Editing a nanobody against a CBS domain-containing protein

The surface this nanobody covers belongs to a CBS domain-containing protein from a Deltaproteobacteria bacterium. It includes a helix face where charged and polar side chains surround a leucine, a strand whose backbone is open to hydrogen bonding, and the polar loops nearby. All structures and binding outcomes described here come from computation, not measurement.

Target sequence: MYQNLNSKTSPSSETSHEISLVIGPTEVADVMTGKVVTLSPHHSFNDAANLMNDRYFRHCVVVDNQSKVVGVISDRDILRALARNPNSRSKSLDQIMTPNPITVKRRTPIIDAVSKILAKRINCLPVVEDDGSVCGIVTSTDLLKSYQQVLELVQKQGR

Starting nanobody sequence: QVQLQESGGGLVQAGGSLRLSCAASGRTISTANMGWFRQAPGKEREFVATIDGEDDYKYYTDSVKGRFTISRDNAKNTVYLQMNSLKPDDTAVYYCAANFNKDIFFISESAYDYWGQGTQVTVSS

The two are predicted to dock like this:
């Protein structure tokens, strides 16, 4: 458990009442999904679909030969590809993925990740190290779960 | 230092079976992502099978599903590839590979940091 920041200092007086500051997760690393499925651009649509179905993931990160993020593919991308052409199962991921996705880092503030998701109307952000290699993924669901945790802390702290 | 040593390759007739072993030393593989790759003459190395270090979830390339089984024996620090119903197209050098980051599950070659020397499998018609 966390931190109580607001200041306060005070007092024991019954007329004085300090609002306890709720301290929850602050950085992407605190809330991200650490287990990430990665594929290469030349893997098939079928590989992505099978892994999503088998592992209950909705997103896979596509990486190059140096583990640098080059794309992301979602179950929505899978559905879109099938809707356009049922024979898409043999297509390579570079033909159907979202290329060059917006990424964040472990220490990116959660509010900045939320802002990117909302402004760009996207549902996930790959998390990368300083060298560009993938280390996680943060999703809208992860962020909602972190918001739920904050709300629960507020309720328990009695304000 | 991590070392991977494959064994169990050889010559087998089509329809036959082989079991490949990959003994690891220098680090326990109990939570490692382990994979098998193969390289046929004149072709690029390709993914065959992987086993997840966290929950032993197994994934196979389409051409070997139902015929090959990857497994792990943590007491022996060894991963296996049981290959049944072998076909001449399975002829290749088979490589064992490891990634010790249990939080990442990969079928791509670039995800694996440690590689064995390879063992030859030849399937005659």
């Amino acid at each position: 458990m966390y931190q109580n920041l607001n200041s306060k200092t005070s007092p024991s007086s019954e007329t004085s009442h300090e609002i306890s500051l709720v301290i929850g997760p602050t950085e992407v690393a605190d809330v991200m999904t650490g287990k990430v499925v990665t594929l290469s651009p030349h893997h098939s649509f079928n590989d992505a679909a099978n892994l999503m179905n088998d592992r209950y993931f909705r997103h896979c990160v596509v990486v190059d030969n140096q583990s640098k993020v080059v794309g992301v593919i979602s179950d929505r991308d899978i559905l879109r590809a099938l809707a356009r052409n049922p024979n898409s199962r043999s297509k390579s991921l570079d033909q159907i993925m979202t290329p060059n996705p917006i990424t964040v880092k472990r220490r990116t503030p959660i509010i900045d990740a939320v802002s990117k998701i909302l402004a760009k109307r996207i549902n996930c952000l790959p998390v990368v190290e300083d060298d560009g290699s993938v280390c996680g993924i943060v999703t809208s669901t992860d962020l909602l779960k972190s918001y739920q945790q904050v709300l629960e802390l507020v309720q328990k702290q009695g304000r | 230092q991590v070392q991977l040593q494959e064994s169990g390759g050889g010559l087998v007739q089509a329809g036959g079976s082989l079991r490949l072993s990959c003994a690891a030393s220098g680090r326990t593989i109990s939570t490692a992502n382990m994979g098998w790759f193969r390289q046929a003459p004149g072709k690029e190395r390709e993914f065959v099978a992987t086993i997840d270090g966290e929950d032993d979830y197994k994934y196979y390339t389409d051409s070997v599903k139902g015929r090959f089984t990857i497994s792990r024996d943590n007491a022996k620090n060894t991963v296996y590839l049981q290959m049944n119903s072998l076909k001449p197209d399975d002829t290749a050098v088979y490589y064992c590979a490891a990634n010790f980051n249990k939080d990442i599950f990969f079928i791509s070659e670039s995800a694996y940091d440690y590689w064995g020397q390879g063992t030859q499998v030849t399937v005659s018609s």

Residues are numbered sequentially along each chain, not by an antibody scheme. In the starting model, the binder's CDR2 loop lays Y57 and Y59 on the helix, while its D52, E54 and D55 form salt bridges with the target's basic pair, K35 and R55. CDR3 runs along target V36 and T38, pairing backbone with backbone. Each design is made from, and compared with, the best one so far, called the parent.

The first design carries Y59V, and the predicted effect is strongly negative. In the parent, binder Y59 hydrogen-bonds to target D47 and rests against N50 and L51 on the helix. With valine, no reliable bound arrangement emerges. Valine is short and has no hydroxyl, so it probably cannot span the same patch.

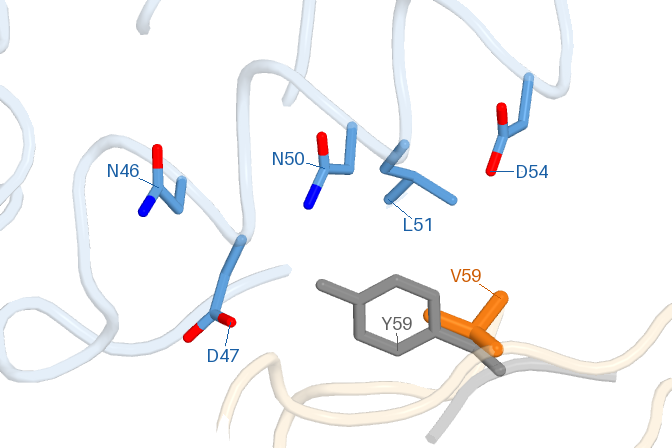
Binder edit Y59V, with the old side chain in gray, the new one in orange, and target residues including D47, N50 and L51 in blue. In every panel, a dashed line is a polar contact in that particular model; the text follows the consensus of the predictions, so the two can differ.

With Y59T, the modelled interaction gets much weaker. Threonine has a hydroxyl, but holds it close to the backbone, presumably too far from target D47, and it offers no ring to cover N50 and L51. The binder's placement is too uncertain to show new contacts.

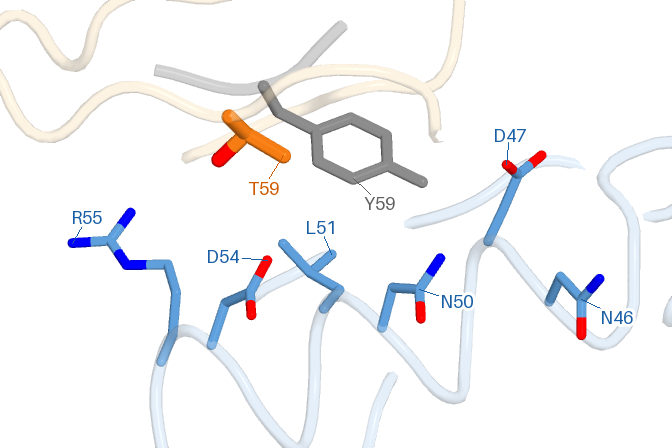
Binder edit Y59T beside target D47, N50 and L51.

Combining D55K and S110K is predicted to be very damaging. In the parent, binder D55 forms a salt bridge with target R55, while binder S110 bonds to the backbone of target D64 and touches N65. The edited binder has no dependable position on the target. A lysine facing R55 could turn attraction into repulsion, but the two edits cannot be judged separately.

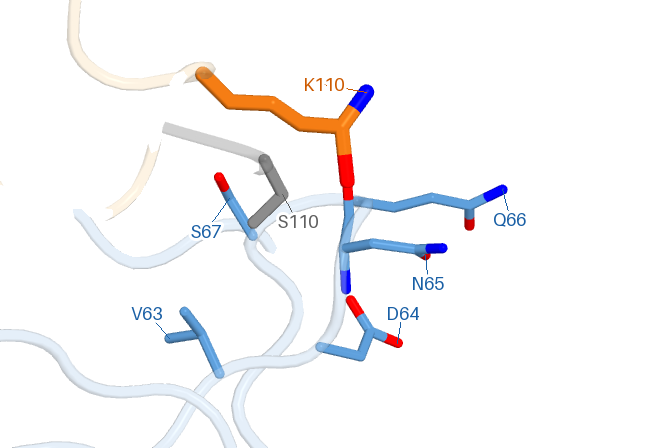
Binder edit S110K near target D64, N65 and S67.

E54Y has a large negative predicted effect. It removes the carboxylate that pairs with target K35, and the complex is no longer modelled with confidence. Although binder D52 also reaches K35 in the parent, the second acid appears to matter, and a bulky neutral ring seems a poor substitute.

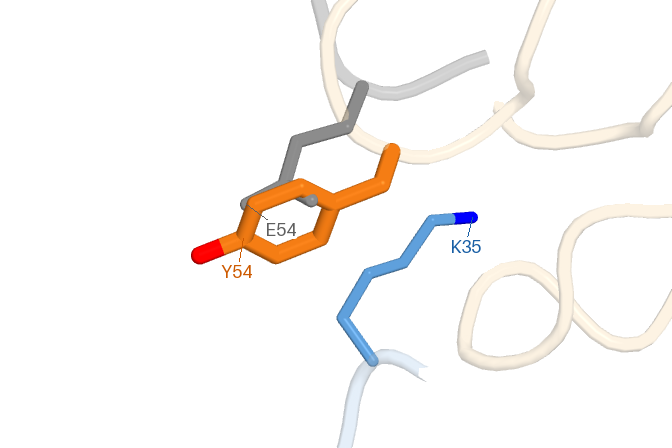
Binder edit E54Y with target K35.

When D52P and Y59R are made together, the modelled interaction becomes far weaker. The parent's D52 bridges target K35 and R55, and its Y59 holds the helix at D47, N50 and L51. No trustworthy contacts can be read for their replacements. Proline removes a charge and restricts the backbone, either of which might disturb CDR2, but its share of the loss is unknown.

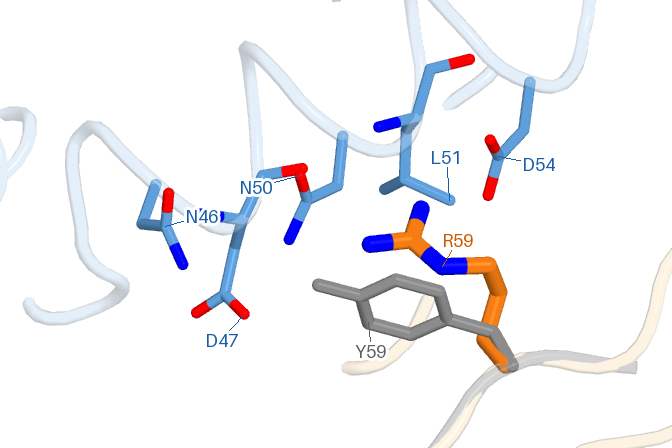
Binder edit Y59R, laid onto the parent's pose, near target D47, N50 and L51.

Y59R alone is predicted to be highly damaging, so this edit needs no help from the proline. Arginine might look like a good partner for target D47, yet the binder finds no well-defined placement. A flexible, charged chain apparently cannot replace a ring that lies on N50 and L51 while presenting a hydroxyl to D47.

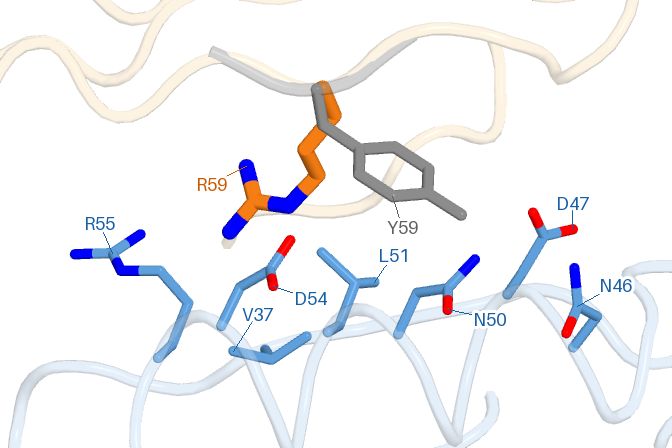
Binder edit Y59R, superimposed on the parent's pose, among target D47, N50, L51 and R55.

For Y59R with F105R, the predicted effect is strongly negative. The parent's F105 makes backbone hydrogen bonds with target V36 and T38. Arginine could in principle keep these, but the modelled complex is too uncertain to tell. Since replacing Y59 with arginine already causes a large loss, this design says little about position 105.

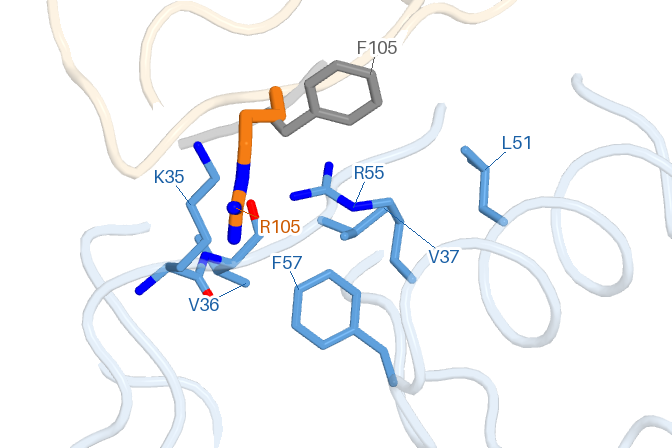
Binder edit F105R, placed on the parent's pose, near target V36, V37, L51 and R55.

With F106G, the modelled interaction gets much stronger. The phenylalanine in CDR3 leans on target T38, whereas glycine hardly reaches it. Around the edit, binder I107 gains a backbone-to-backbone hydrogen bond with T38 and binder I104 gains contact with target V134, although binder K102 loses its backbone bond to target K35. A plausible reading is that less bulk and more backbone freedom let CDR3 fit the strand better. This design becomes the parent.

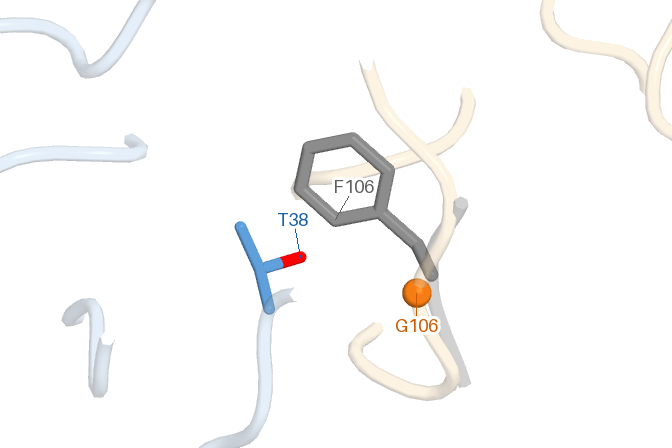
Binder edit F106G next to target T38.

Adding Y57R and Y59R is predicted to be severely damaging. The parent's Y57 lies against target L51, D54 and R55 and hydrogen-bonds to D54, so this pair removes both rings from the helix. No convincing bound structure results. Repulsion from target R55 may contribute, but Y59R could account for the loss by itself.

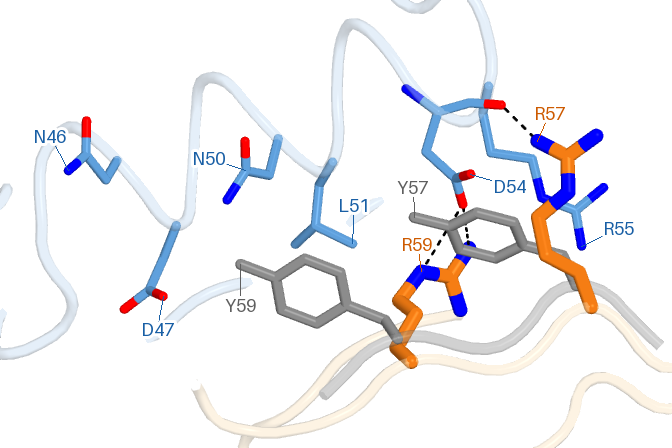
Binder edits Y57R and Y59R facing target D47, N50, L51, D54 and R55.

The predicted effect of S108Y is negative. Serine hydrogen-bonds to target S40, including its backbone. Tyrosine instead bonds to target T38 and spreads over T38, L39, S40 and V63. Binder K102, F105 and I107 gain bonds from their backbones, but I107 loses its backbone pairing with T38. That pairing and the S40 bonds may be worth more than everything gained, a reminder that additional contacts need not mean a better fit.

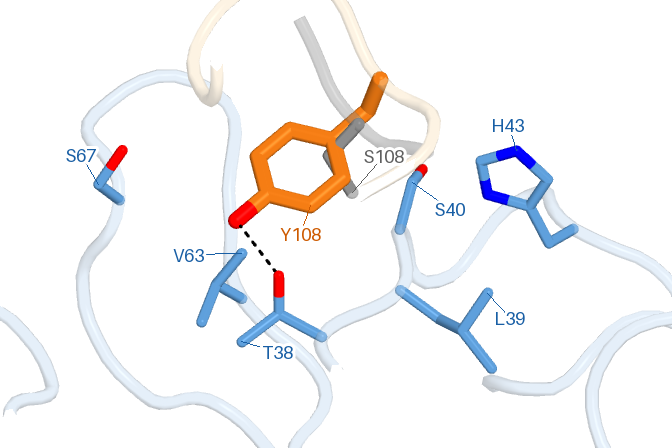
Binder edit S108Y among target T38, L39, S40 and V63.

A111T is predicted to be advantageous. Alanine only grazes target T38, while threonine makes a hydrogen bond to it. Binder S108 also comes to rest on target L39, and binder F105 loses contact with target V37. The likely benefit is a small polar side chain reaching a partner that is already close. A111T joins F106G in the parent.

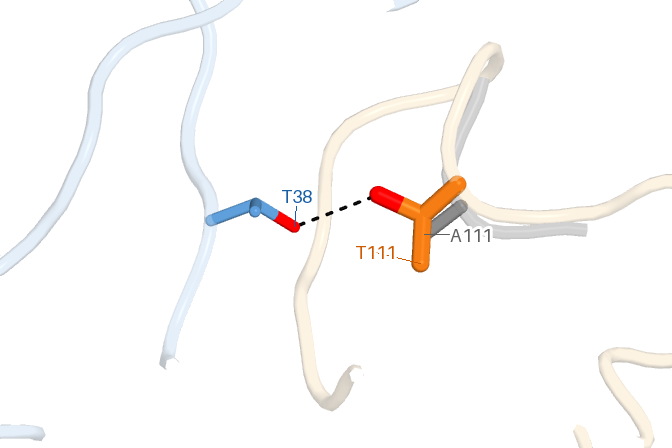
Binder edit A111T beside target T38.

F105W is predicted to be tolerated, with essentially no change. Tryptophan keeps the backbone bonds to target V36 and T38 and adds contact with V37 and L51, but binder Y57 loses its own contact with L51. The gain and loss may cancel, and the parent keeps phenylalanine.

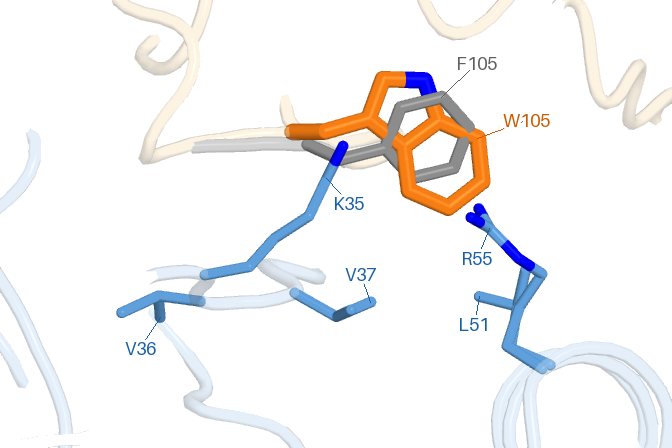
Binder edit F105W near target V36, V37 and L51.

I107Q makes the modelled interaction much weaker. Isoleucine sits against target L39, H43 and D47 while its backbone pairs with T38. Glutamine retains only the contacts with L39 and H43, and neighbouring binder S108 loses both its contact with target L39 and a hydrogen bond to S40. The branched, nonpolar side chain seems to seat this stretch of CDR3 in a way that a flexible amide does not.

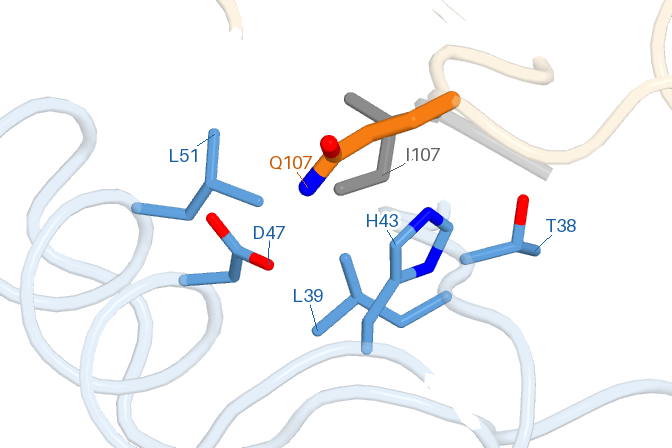
Binder edit I107Q among target T38, L39, H43 and D47.

Together, S110G and D113N have a positive predicted effect. Serine 110 bonds to the backbone of target D64 and touches N65 and S67, whereas glycine uses its own backbone to bond to S67. Binder F105 gains a further hydrogen bond to target T38, binder I107 reaches target L51, and binder S108 settles against target S40. Position 113 has no persistent target contact before or after. Glycine may let the loop relax, but removing a charge at 113 could also act indirectly, so the credit stays with the pair. Both edits pass into the parent.

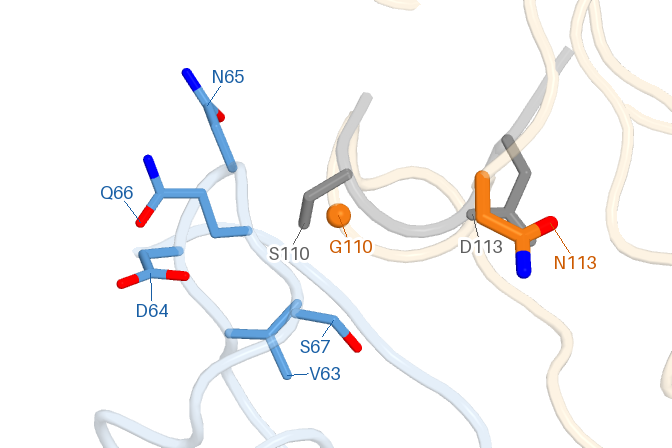
Binder edits S110G and D113N, with target D64, N65 and S67.

The design with Y59I and K102D has a strongly negative predicted effect. Isoleucine touches target L51 but gives up the tyrosine's bond to D47 and its contact with N50, and binder Y57 and I107 both lose L51. Aspartate at 102 makes the same backbone bond to target K35 that lysine makes in this parent. These contacts and the earlier edits at 59 point toward Y59I, though an effect of the charge reversal cannot be excluded.

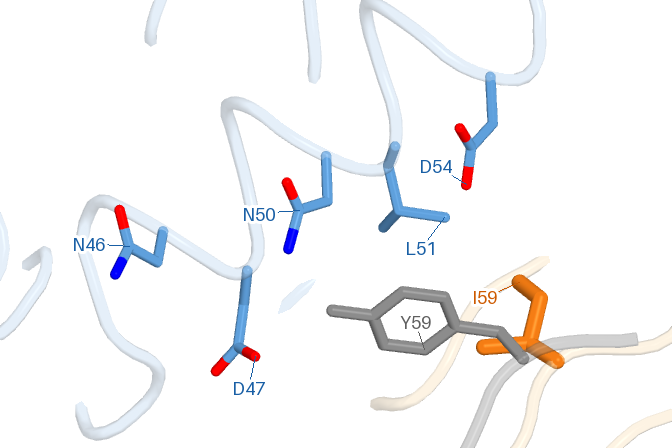
Binder edit Y59I beside target D47, N50 and L51.

With Y57D and E109L, the modelled interaction gets weaker. Aspartate trades the tyrosine's broad contact with target L51, D54 and R55 for a salt bridge to R55. Binder D55 loses its bridge to that arginine, so one bridge merely replaces another, while binder F105 gains contact with it. Leucine at 109 still touches target N65 but lacks glutamate's hydrogen bond. Lost coverage of the helix is a reasonable explanation, although neither edit is tested alone.

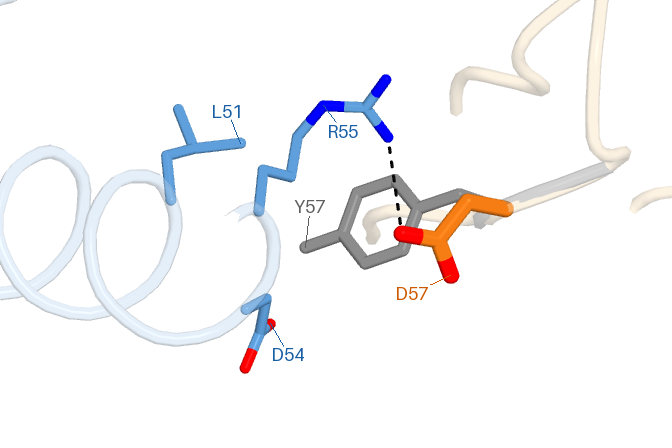
Binder edit Y57D facing target L51, D54 and R55.

The predicted effect of E109P is neutral. Proline stays against target N65 without the glutamate's hydrogen bond, which suggests that the bond contributes little. By inference, Y57D is the likelier cause of the preceding loss. The parent is unchanged.

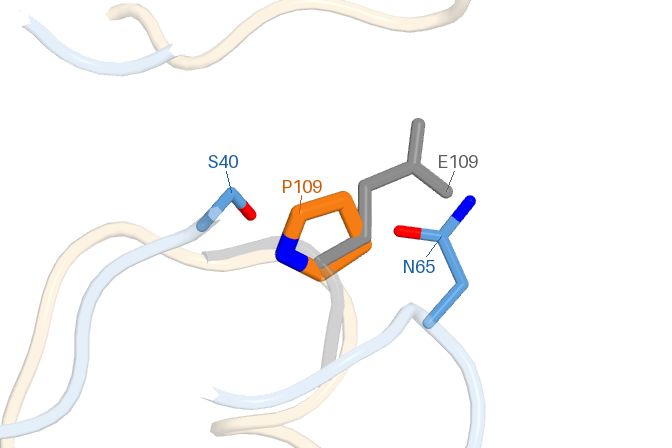
Binder edit E109P near target S40 and N65.

I107H is predicted to be very damaging. Histidine keeps the backbone pairing with target T38 and the contacts with L39, H43 and L51, but no longer touches D47. Binder Y59 loses target L51, and binder S108 exchanges a hydrogen bond to target S40 for one to the backbone of V63. These modest shifts do not fully explain so large an effect. Still, glutamine also costs the D47 contact and an S40 bond, which suggests that the site prefers isoleucine's shape and nonpolar character.

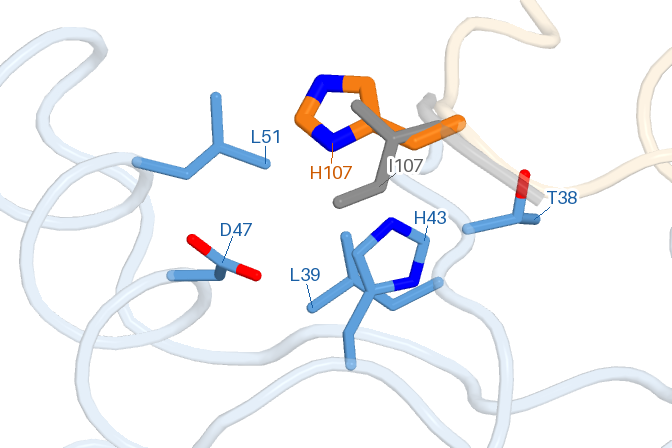
Binder edit I107H among target L39, H43, D47 and L51.

The best design overall carries F106G, S110G, A111T and D113N, all in CDR3. Its interface is modelled with confidence, and its predicted interaction is much stronger than that of the starting nanobody.

Final sequence: QVQLQESGGGLVQAGGSLRLSCAASGRTISTANMGWFRQAPGKEREFVATIDGEDDYKYYTDSVKGRFTISRDNAKNTVYLQMNSLKPDDTAVYYCAANFNKDIFGISEGTYNYWGQGTQVTVSS

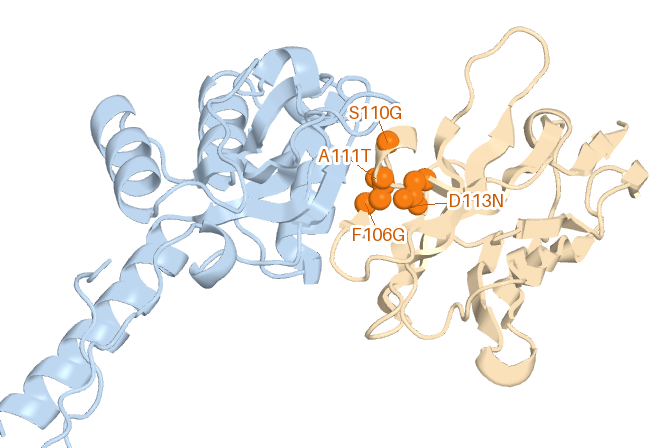
The whole final complex, with the target in pale blue, the binder in pale orange, and the side chains that differ from the start as orange spheres.

On the target's helix, the predictions favor tyrosines at binder positions 57 and 59, covering target L51 and bonding to D54 and D47 respectively. The evidence is firmest at 59, where valine, threonine and arginine are each predicted to be very damaging alone. Opposite target K35 and R55, they favor keeping the acids at binder 52, 54 and 55, although only 54 is tested separately. Every design that puts a new positive charge into CDR2 fares much worse.

Along the target's strand, the predictions favor a CDR3 whose backbone pairs with V36 and T38 through binder positions 103, 105 and 107. That arrangement goes with glycine at 106, isoleucine at 107, serine at 108 for target S40, and threonine at 111 for target T38, with glycine at 110 and asparagine at 113 favored as a pair. Position 105 accepts a larger aromatic ring, and 109 accepts proline. The edits to avoid, by these predictions, are those that strip CDR2 of its rings or acids, put a polar side chain at 107, or place a bulky ring at 106 or 108.